# Side-chain swaps in a minibinder against ferric uptake regulation protein

The target was the ferric uptake regulation protein from Treponema.

Target sequence: MRSSIYHTETKDLVLECLKEQKERNLSVLDIMAYLKEHGSTANITTVYRILDKFEEDNTVMRHGAEDGKKALFQYIEPQAGCMHHLHVQCTQCGRIIHLDCDTMEKAIQHISKEHGIEITCSASLLYGICSDCLKKREKAVDKSEGKKL

Starting binder: NKEEVEKLKKFLFEEFESIMNKLYEEYKKIAKGLDERSRKKLKKIYRRFRRYLYDIYEEFQEALDQ

Computed backbone of the complex, before any changes:
Amino acid sequence: MRSSIYHTETKDLVLECLKEQKERNLSVLDIMAYLKEHGSTANITTVYRILDKFEEDNTVMRHGAEDGKKALFQYIEPQAGCMHHLHVQCTQCGRIIHLDCDTMEKAIQHISKEHGIEITCSASLLYGICSDCLKKREKAVDKSEGKKL
Amino acid sequence: NKEEVEKLKKFLFEEFESIMNKLYEEYKKIAKGLDERSRKKLKKIYRRFRRYLYDIYEEFQEALDQ
């Protein structure tokens, strides 16, 4: 049947669906309904493959519905005017921190200028320990040292 | 008949959606408790299993369209 021409159009329609409804958590069924309304005959696995790629490049966020029976997707809007956002994930609690301050922007510019490397931050992820987890570690050390002394 | 085929398609769609979400949720839960080396290995297995489920579901859909 007519299958090969729809992959590119289907990807664009899925993205449009997510952007138009960026304030909602959408199921695959919601996305399929939008595609059908816009003349697409893509099957569900095509939509799943597109969403898998979008999740991998941080275009969408994926999580389970409260009933546990389906995945929900929400568009991650890239921040305008900041092409080089870095994300740091805490290795202790899993929190993701967005580094978008002026100092980080200067650091990225320094790396590009002085070291000849352009940081492509759309998928870049750094790892560290967040301040809350560091405070828990510091409190534990202080208690241990105080008791011994 | 056509009505029975459409009922089966709806059932398979709903079951496929449930299976894919349960697979994702169990993968994330298990991955949380693993060291980095084991997490990478599980991610590779998850992606492969996910791909096989997509392929199998496509085969069901093609059979029902005949």
């Amino acid at each position: 049947m007519r299958s090969s021409i729809y992959h590119t159009e289907t990807k664009d329609l899925v993205l449009e669906c997510l952007k138009e409804q960026k304030e909602r958590n959408l199921s695959v069924l919601d996305i399929m309904a939008y595609l059908k309304e816009h003349g697409s005959t893509a099957n569900i696995t095509t939509v799943y493959r597109i969403l898998d790629k979008f999740e991998e490049d941080n275009t969408v966020m994926r999580h389970g519905a409260e009933d546990g029976k389906k995945a929900l997707f929400q568009y991650i809007e890239p921040q305008a005017g900041c092409m080089h956002h870095l994300h740091v994930q805490c290795t202790q609690c899993g929190r993701i921190i967005h580094l978008d301050c002026d100092t980080m922007e200067k650091a990225i510019q320094h790396i590009s200028k002085e070291h000849g490397i352009e940081i492509t931050c759309s998928a870049s992820l750094l790892y560290g320990i967040c301040s809350d987890c560091l405070k828990k570690r510091e409190k534990a050390v202080d208690k241990s040292e105080g008791k011994k002394l | 008949n056509k009505e029975e085929v459409e009922k089966l398609k709806k059932f398979l769609f709903e079951e496929f959606e449930s299976i894919m979400n349960k697979l994702y949720e169990e993968y994330k839960k298990i991955a949380k408790g693993l060291d980095e080396r084991s997490r990478k290995k599980l991610k590779k297995i998850y992606r492969r299993f996910r791909r096989y489920l997509y392929d199998i579901y496509e085969e069901f859909q093609e059979a029902l369209d005949q």

All structures and binding effects here were computed, not measured, and may be mistaken.

## Helix 1 and its neighbours around target Y48

The first step, F16E, replaced a binder phenylalanine that lay against target Y48. The predicted binding outlook was strongly negative. No reliable pose emerged, perhaps because a carboxylate could not replace ring-to-ring packing.

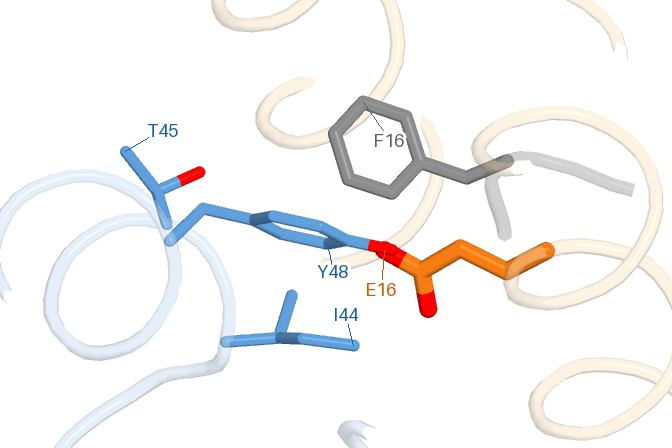
F16E near target I44, T45 and Y48, with the old side chain gray, the new one orange and target residues blue. The close-ups each come from a single predicted structure, whose polar contacts are dashed; the discussion ignores those that don't recur across predictions.

F16Y added a hydroxyl to the same ring beside target Y48. In our computational screen, it was predicted to weaken binding greatly. The binder could not be placed with confidence, suggesting little tolerance for extra length or polarity here.

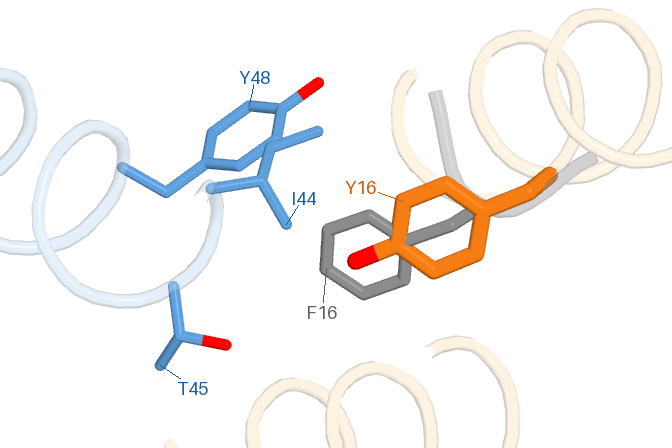
F16Y beside target I44, T45 and Y48.

F13Y+R50Q altered a ring resting on target L29 and I44 and an arginine salt-bridged to target D52 and E56. Following these swaps, modelled binding was sharply reduced. There was no dependable pose, and the added hydroxyl and lost charge could not be judged separately.

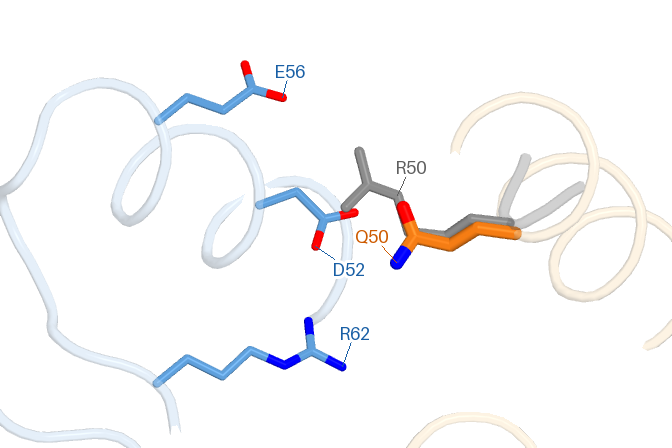
R50Q laid onto the earlier design's pose, with target D52, E56 and R62.

F13Y+N21K combined the same tyrosine with a swap of binder N21, which hydrogen-bonded to the target backbone at G68 and A71. Introduced into this binder, the pair was a major predicted setback. No convincing complex formed; repulsion from target K69 and K70 was possible, but F13Y could also have been responsible.

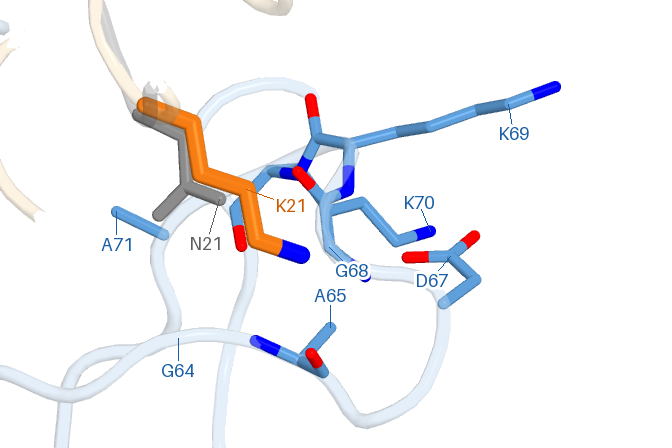
N21K laid onto the earlier design's pose, with target G64, A65 and D67 through A71.

## The charged face of helix 2

In R50K+R51E, binder R50 had bridged target D52 and E56, while binder R51 only grazed target R49. In silico, the variant's affinity improved over the starting design, and it became the parent for subsequent swaps. K50 kept the bridge to target D52 but not E56, and E51 formed one with target R49. Replacing a like charge with an opposite one plausibly helped, although neither swap was tested alone.

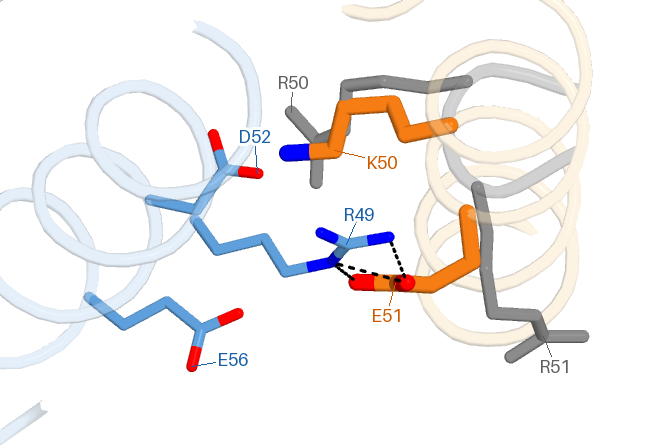
R50K+R51E with target R49, D52 and E56.

R47E+E51L+E58L changed an arginine paired with target E56 and glutamates paired with target R49; binder E58 also hydrogen-bonded to target T45. The computed outlook was far poorer than the parent's. No trustworthy pose remained, probably because so much charge complementarity was removed at once.

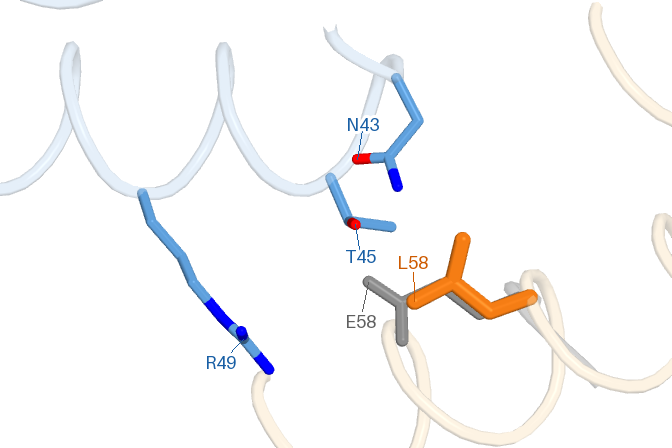
E58L with target N43, T45 and R49.

## Helix 1 from target Y48 to the strands and loop

F16K put a lysine in place of the ring against target Y48. The screen predicted much weaker binding. The pose was again uncertain, and with both charges and tyrosine disfavored, the site appeared to need a nonpolar group.

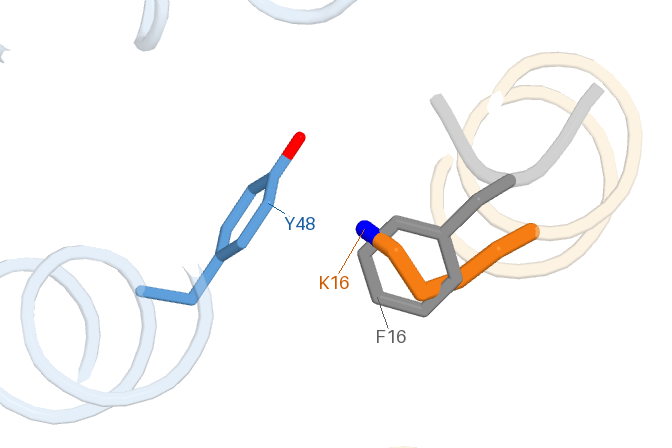
F16K beside target Y48.

Y24W enlarged a residue that touched target R62 and hydrogen-bonded to its backbone. Following this swap, predicted binding was enhanced, and the variant became the parent. W24 gave up the hydrogen bond but covered both R62 and H63 of the target, so broader packing on the strand seemed to be worth more.

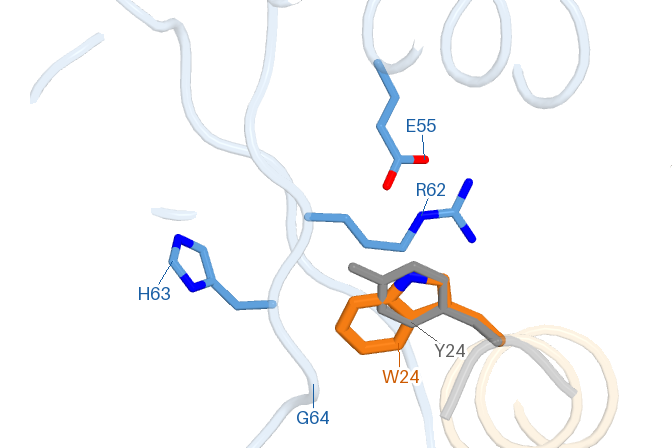
Y24W with target E55, R62, H63 and G64.

Before S18L+N21F+E58D, binder S18 shared a backbone hydrogen bond with target K69, N21 met target G68 and K70, and E58 engaged target T45 and R49. Introduced together, the swaps were a predicted improvement and were carried forward. L18 leaned on target K69, F21 spread across target G64 and G68 through A71, and D58 held target T45 without the R49 bridge. Glycines leave backbone exposed for a flat ring to cover, which may explain the gain, though no swap was isolated.

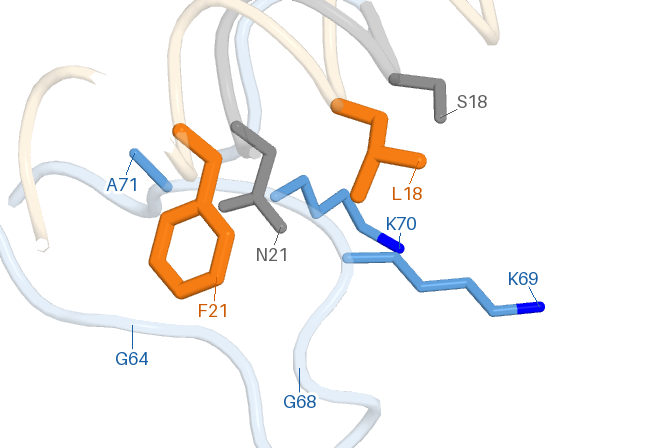
N21F and S18L with target G64, G68, K69, K70 and A71.

K22L replaced a lysine that only brushed target G68. In silico, affinity was on par with the parent, which was retained. L22 found no lasting contact, suggesting a peripheral position.

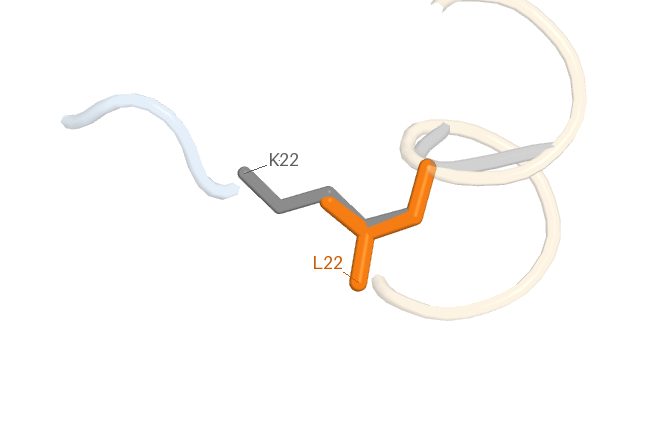
K22L with the old binder laid onto the new pose and no target residue near enough to draw.

E17R+F21W+R47F changed the binder's contacts with target K70, the target's G64–A71 region and target E56, respectively. The predicted outlook was decidedly negative, far below the parent. R17 shifted to target L29 and I44, W21 kept the loop contacts and added a hydrogen bond to the target G68 backbone, and F47 lay on target D52 and E56. Trading a salt bridge for a nonpolar ring among carboxylates may have been costly, as may the charge reversal near target K70.

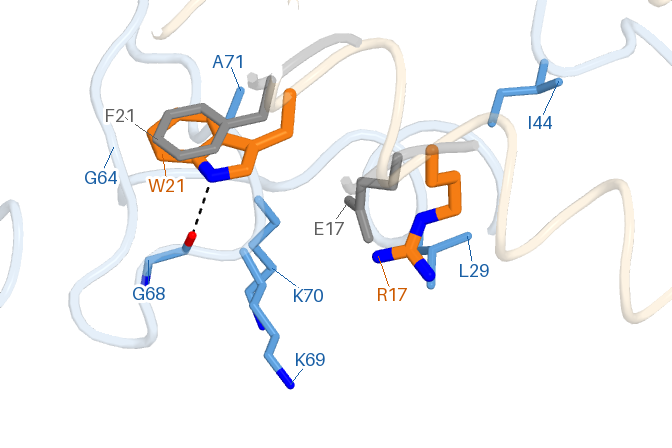
F21W and E17R with target L29, I44, G64 and G68 through A71.

L18F enlarged the leucine on target K69. Binding was predicted to stay about the same, and leucine was kept. F18 touched only that lysine, so the added bulk apparently found nothing more to cover.

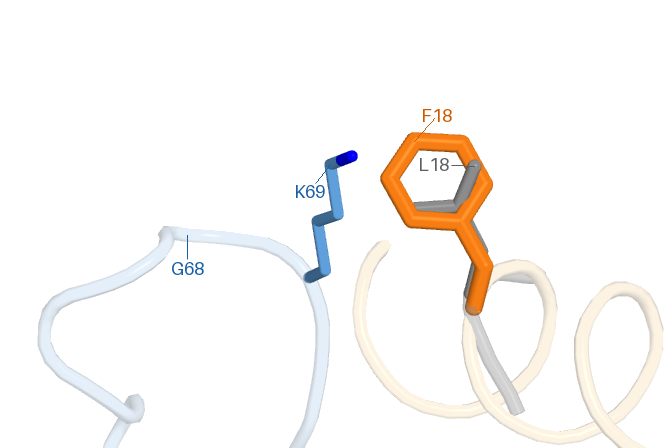
L18F with target G68 and K69.

## The patch at target L29, I44 and Y48

F13E+E17Q+R47K replaced residues that met target L29 and I44, target K70 and target E56, respectively. Following these swaps, modelled binding was essentially unaltered, and the parent stood. E13 kept only glancing contacts, but Q17 reached target L29, binder F16 reached target I44, and K47 preserved the salt bridge. Neighbours may thus have compensated for the missing ring.

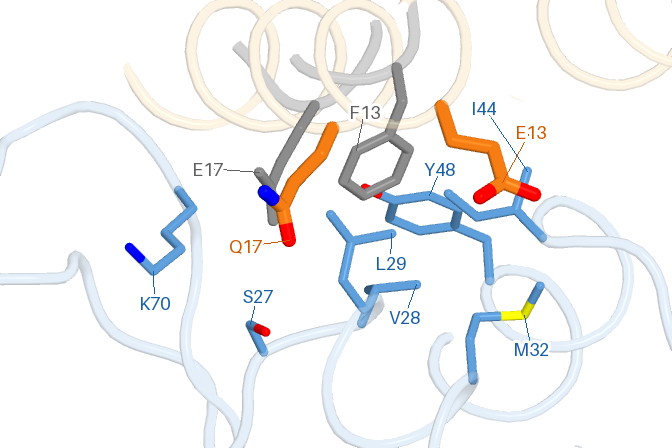
E17Q and F13E with target S27, V28, L29, M32, I44, Y48 and K70.

F16L+E51F exchanged the ring on target Y48 and the glutamate bridged to target R49. In this binder, the pair was a predicted setback. L16 packed against target I44 and Y48, whereas F51 had no stable partner and binder Y57 left target T45. The surviving pose fitted a nonpolar preference at position 16, but either swap could have caused the decline.

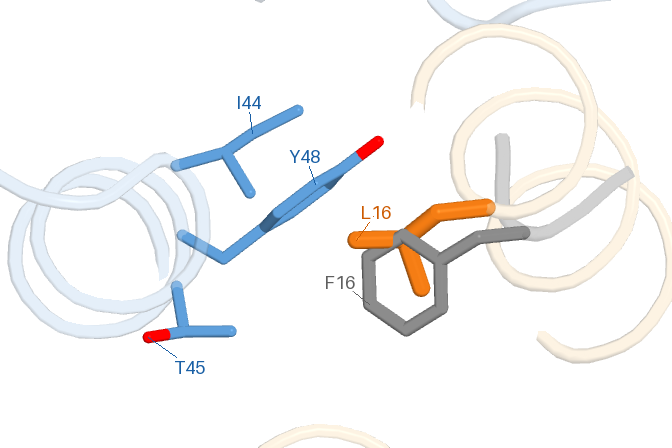
F16L with target I44, T45 and Y48.

F13Y+E17D+D58S altered the ring on target L29 and I44, the glutamate on target K70 and the aspartate on target T45. In silico, affinity declined relative to the parent. Y13 met target M32 and I44, D17 hydrogen-bonded to target Y48, and S58 kept its bond to target T45 but lost the packing. Every variant containing F13Y fared poorly, yet it was never tested alone, and the tolerated E13 argued against polarity as the sole cause.

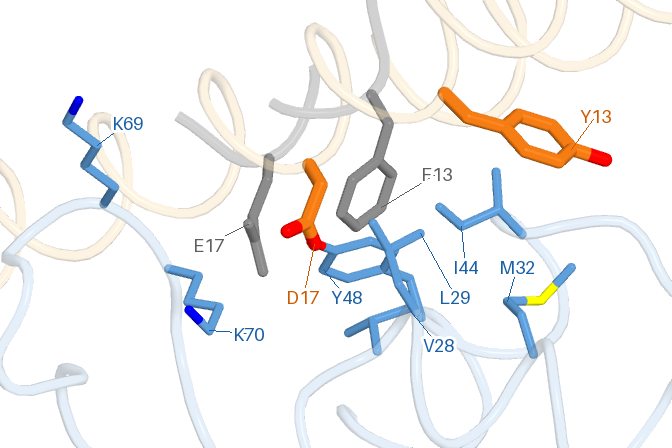
E17D and F13Y with target V28, L29, M32, I44, Y48, K69 and K70.

M20Q+F21M+R47N replaced a methionine on target Y48, the ring over the target loop and the arginine paired with target E56. The computed binding outlook was negative. Q20 hydrogen-bonded to target Y48, M21 no longer reached target G68, and N47 had no persistent contact. The new bond seemingly did not repay the lost packing and salt bridge.

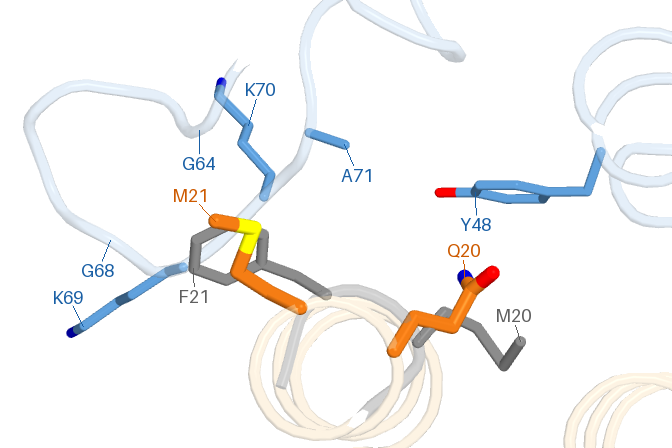
F21M and M20Q with target Y48, G64 and G68 through A71.

## Binder position 51 and other sites on both helices

E51D+Y57M shortened the acid bridged to target R49 and replaced a tyrosine on target T45. The screen predicted little change in binding, so the parent stayed. D51 lost steady contact, while M57 touched target I44 and T45, and binder E17 and K22 gained hydrogen bonds to the target backbone at V28 and G68. These gains may have offset the missing bridge.

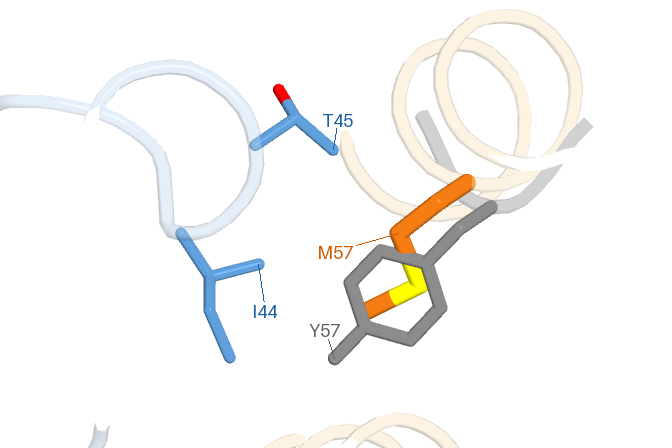
Y57M with target I44 and T45.

F21D+E51D paired the same shortening near target R49 with removal of the ring covering the target loop. Following these swaps, predicted binding was reduced. D21 touched only target K70 and A71, hydrogen-bonding to the latter's backbone, and binder E17 and L18 lost their loop contacts. Since E51D had been tolerated alongside Y57M, losing F21 was the likelier cause.

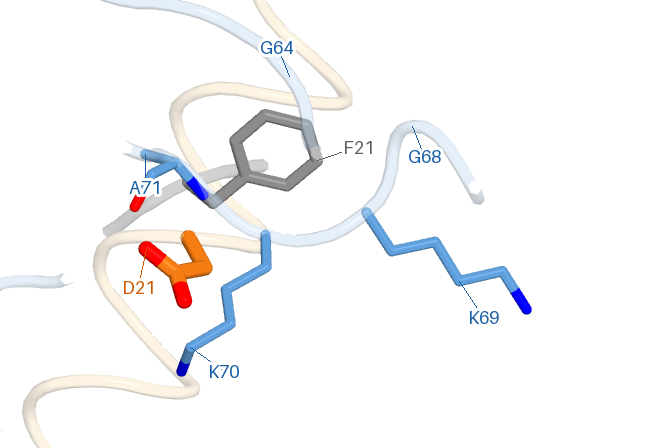
F21D with target G64, G68, K69, K70 and A71.

R47Y+E51Y replaced the residues salt-bridged to target E56 and R49. In silico, affinity fell below the parent's. Y47 merely skimmed target D52 and E56, as Y51 did target R49, D52 and K53, suggesting that rings were poor substitutes for paired charges on this helix.

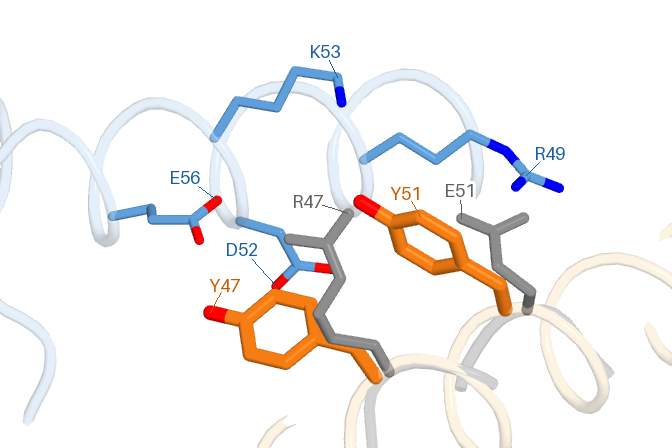
E51Y and R47Y with target R49, D52, K53 and E56.

## The whole interface

The best design carried S18L+N21F+Y24W+R50K+R51E+E58D. It was predicted to bind far better than the starting binder, with a confidently modelled interface.

Final binder: NKEEVEKLKKFLFEEFELIMFKLWEEYKKIAKGLDERSRKKLKKIYRRFKEYLYDIYDEFQEALDQ

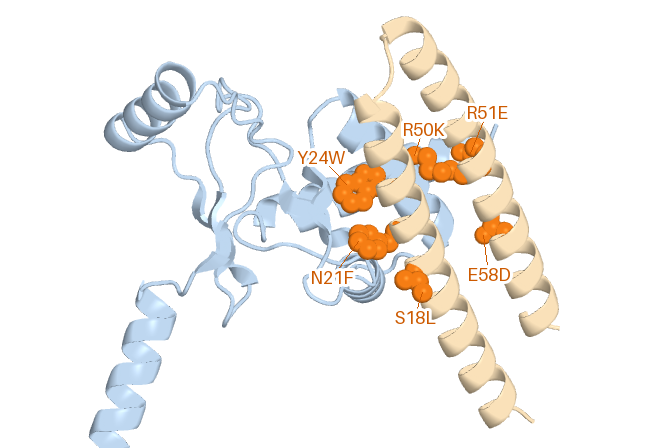
The final complex, with the target pale blue, the binder pale orange and side chains that differ from the start as orange spheres.

On binder helix 1, the predictions favored phenylalanine at 16 against target Y48, with binder M20 alongside, phenylalanine at 21 over the target's glycine-containing loop, and tryptophan at 24 on target R62 and H63. Position 18 accepted leucine or phenylalanine, and position 22 lysine or leucine.

On binder helix 2, they favored complementary charges: arginine or lysine at 47 for target E56, lysine at 50 for target D52, and glutamate at 51 for target R49, with aspartate at 58 hydrogen-bonding to target T45. These preferences, like that at 21, came from combined swaps and were less certain. Binder Y54, lying along target T45, Y48 and R49, and binder D55, bridged to target R49, also formed part of the interface but were never varied.

The predictions argued against charge or a hydroxyl at binder position 16 and, more tentatively, against tyrosine at 13, a small or charged residue at 21, and uncharged replacements at 47 and 51.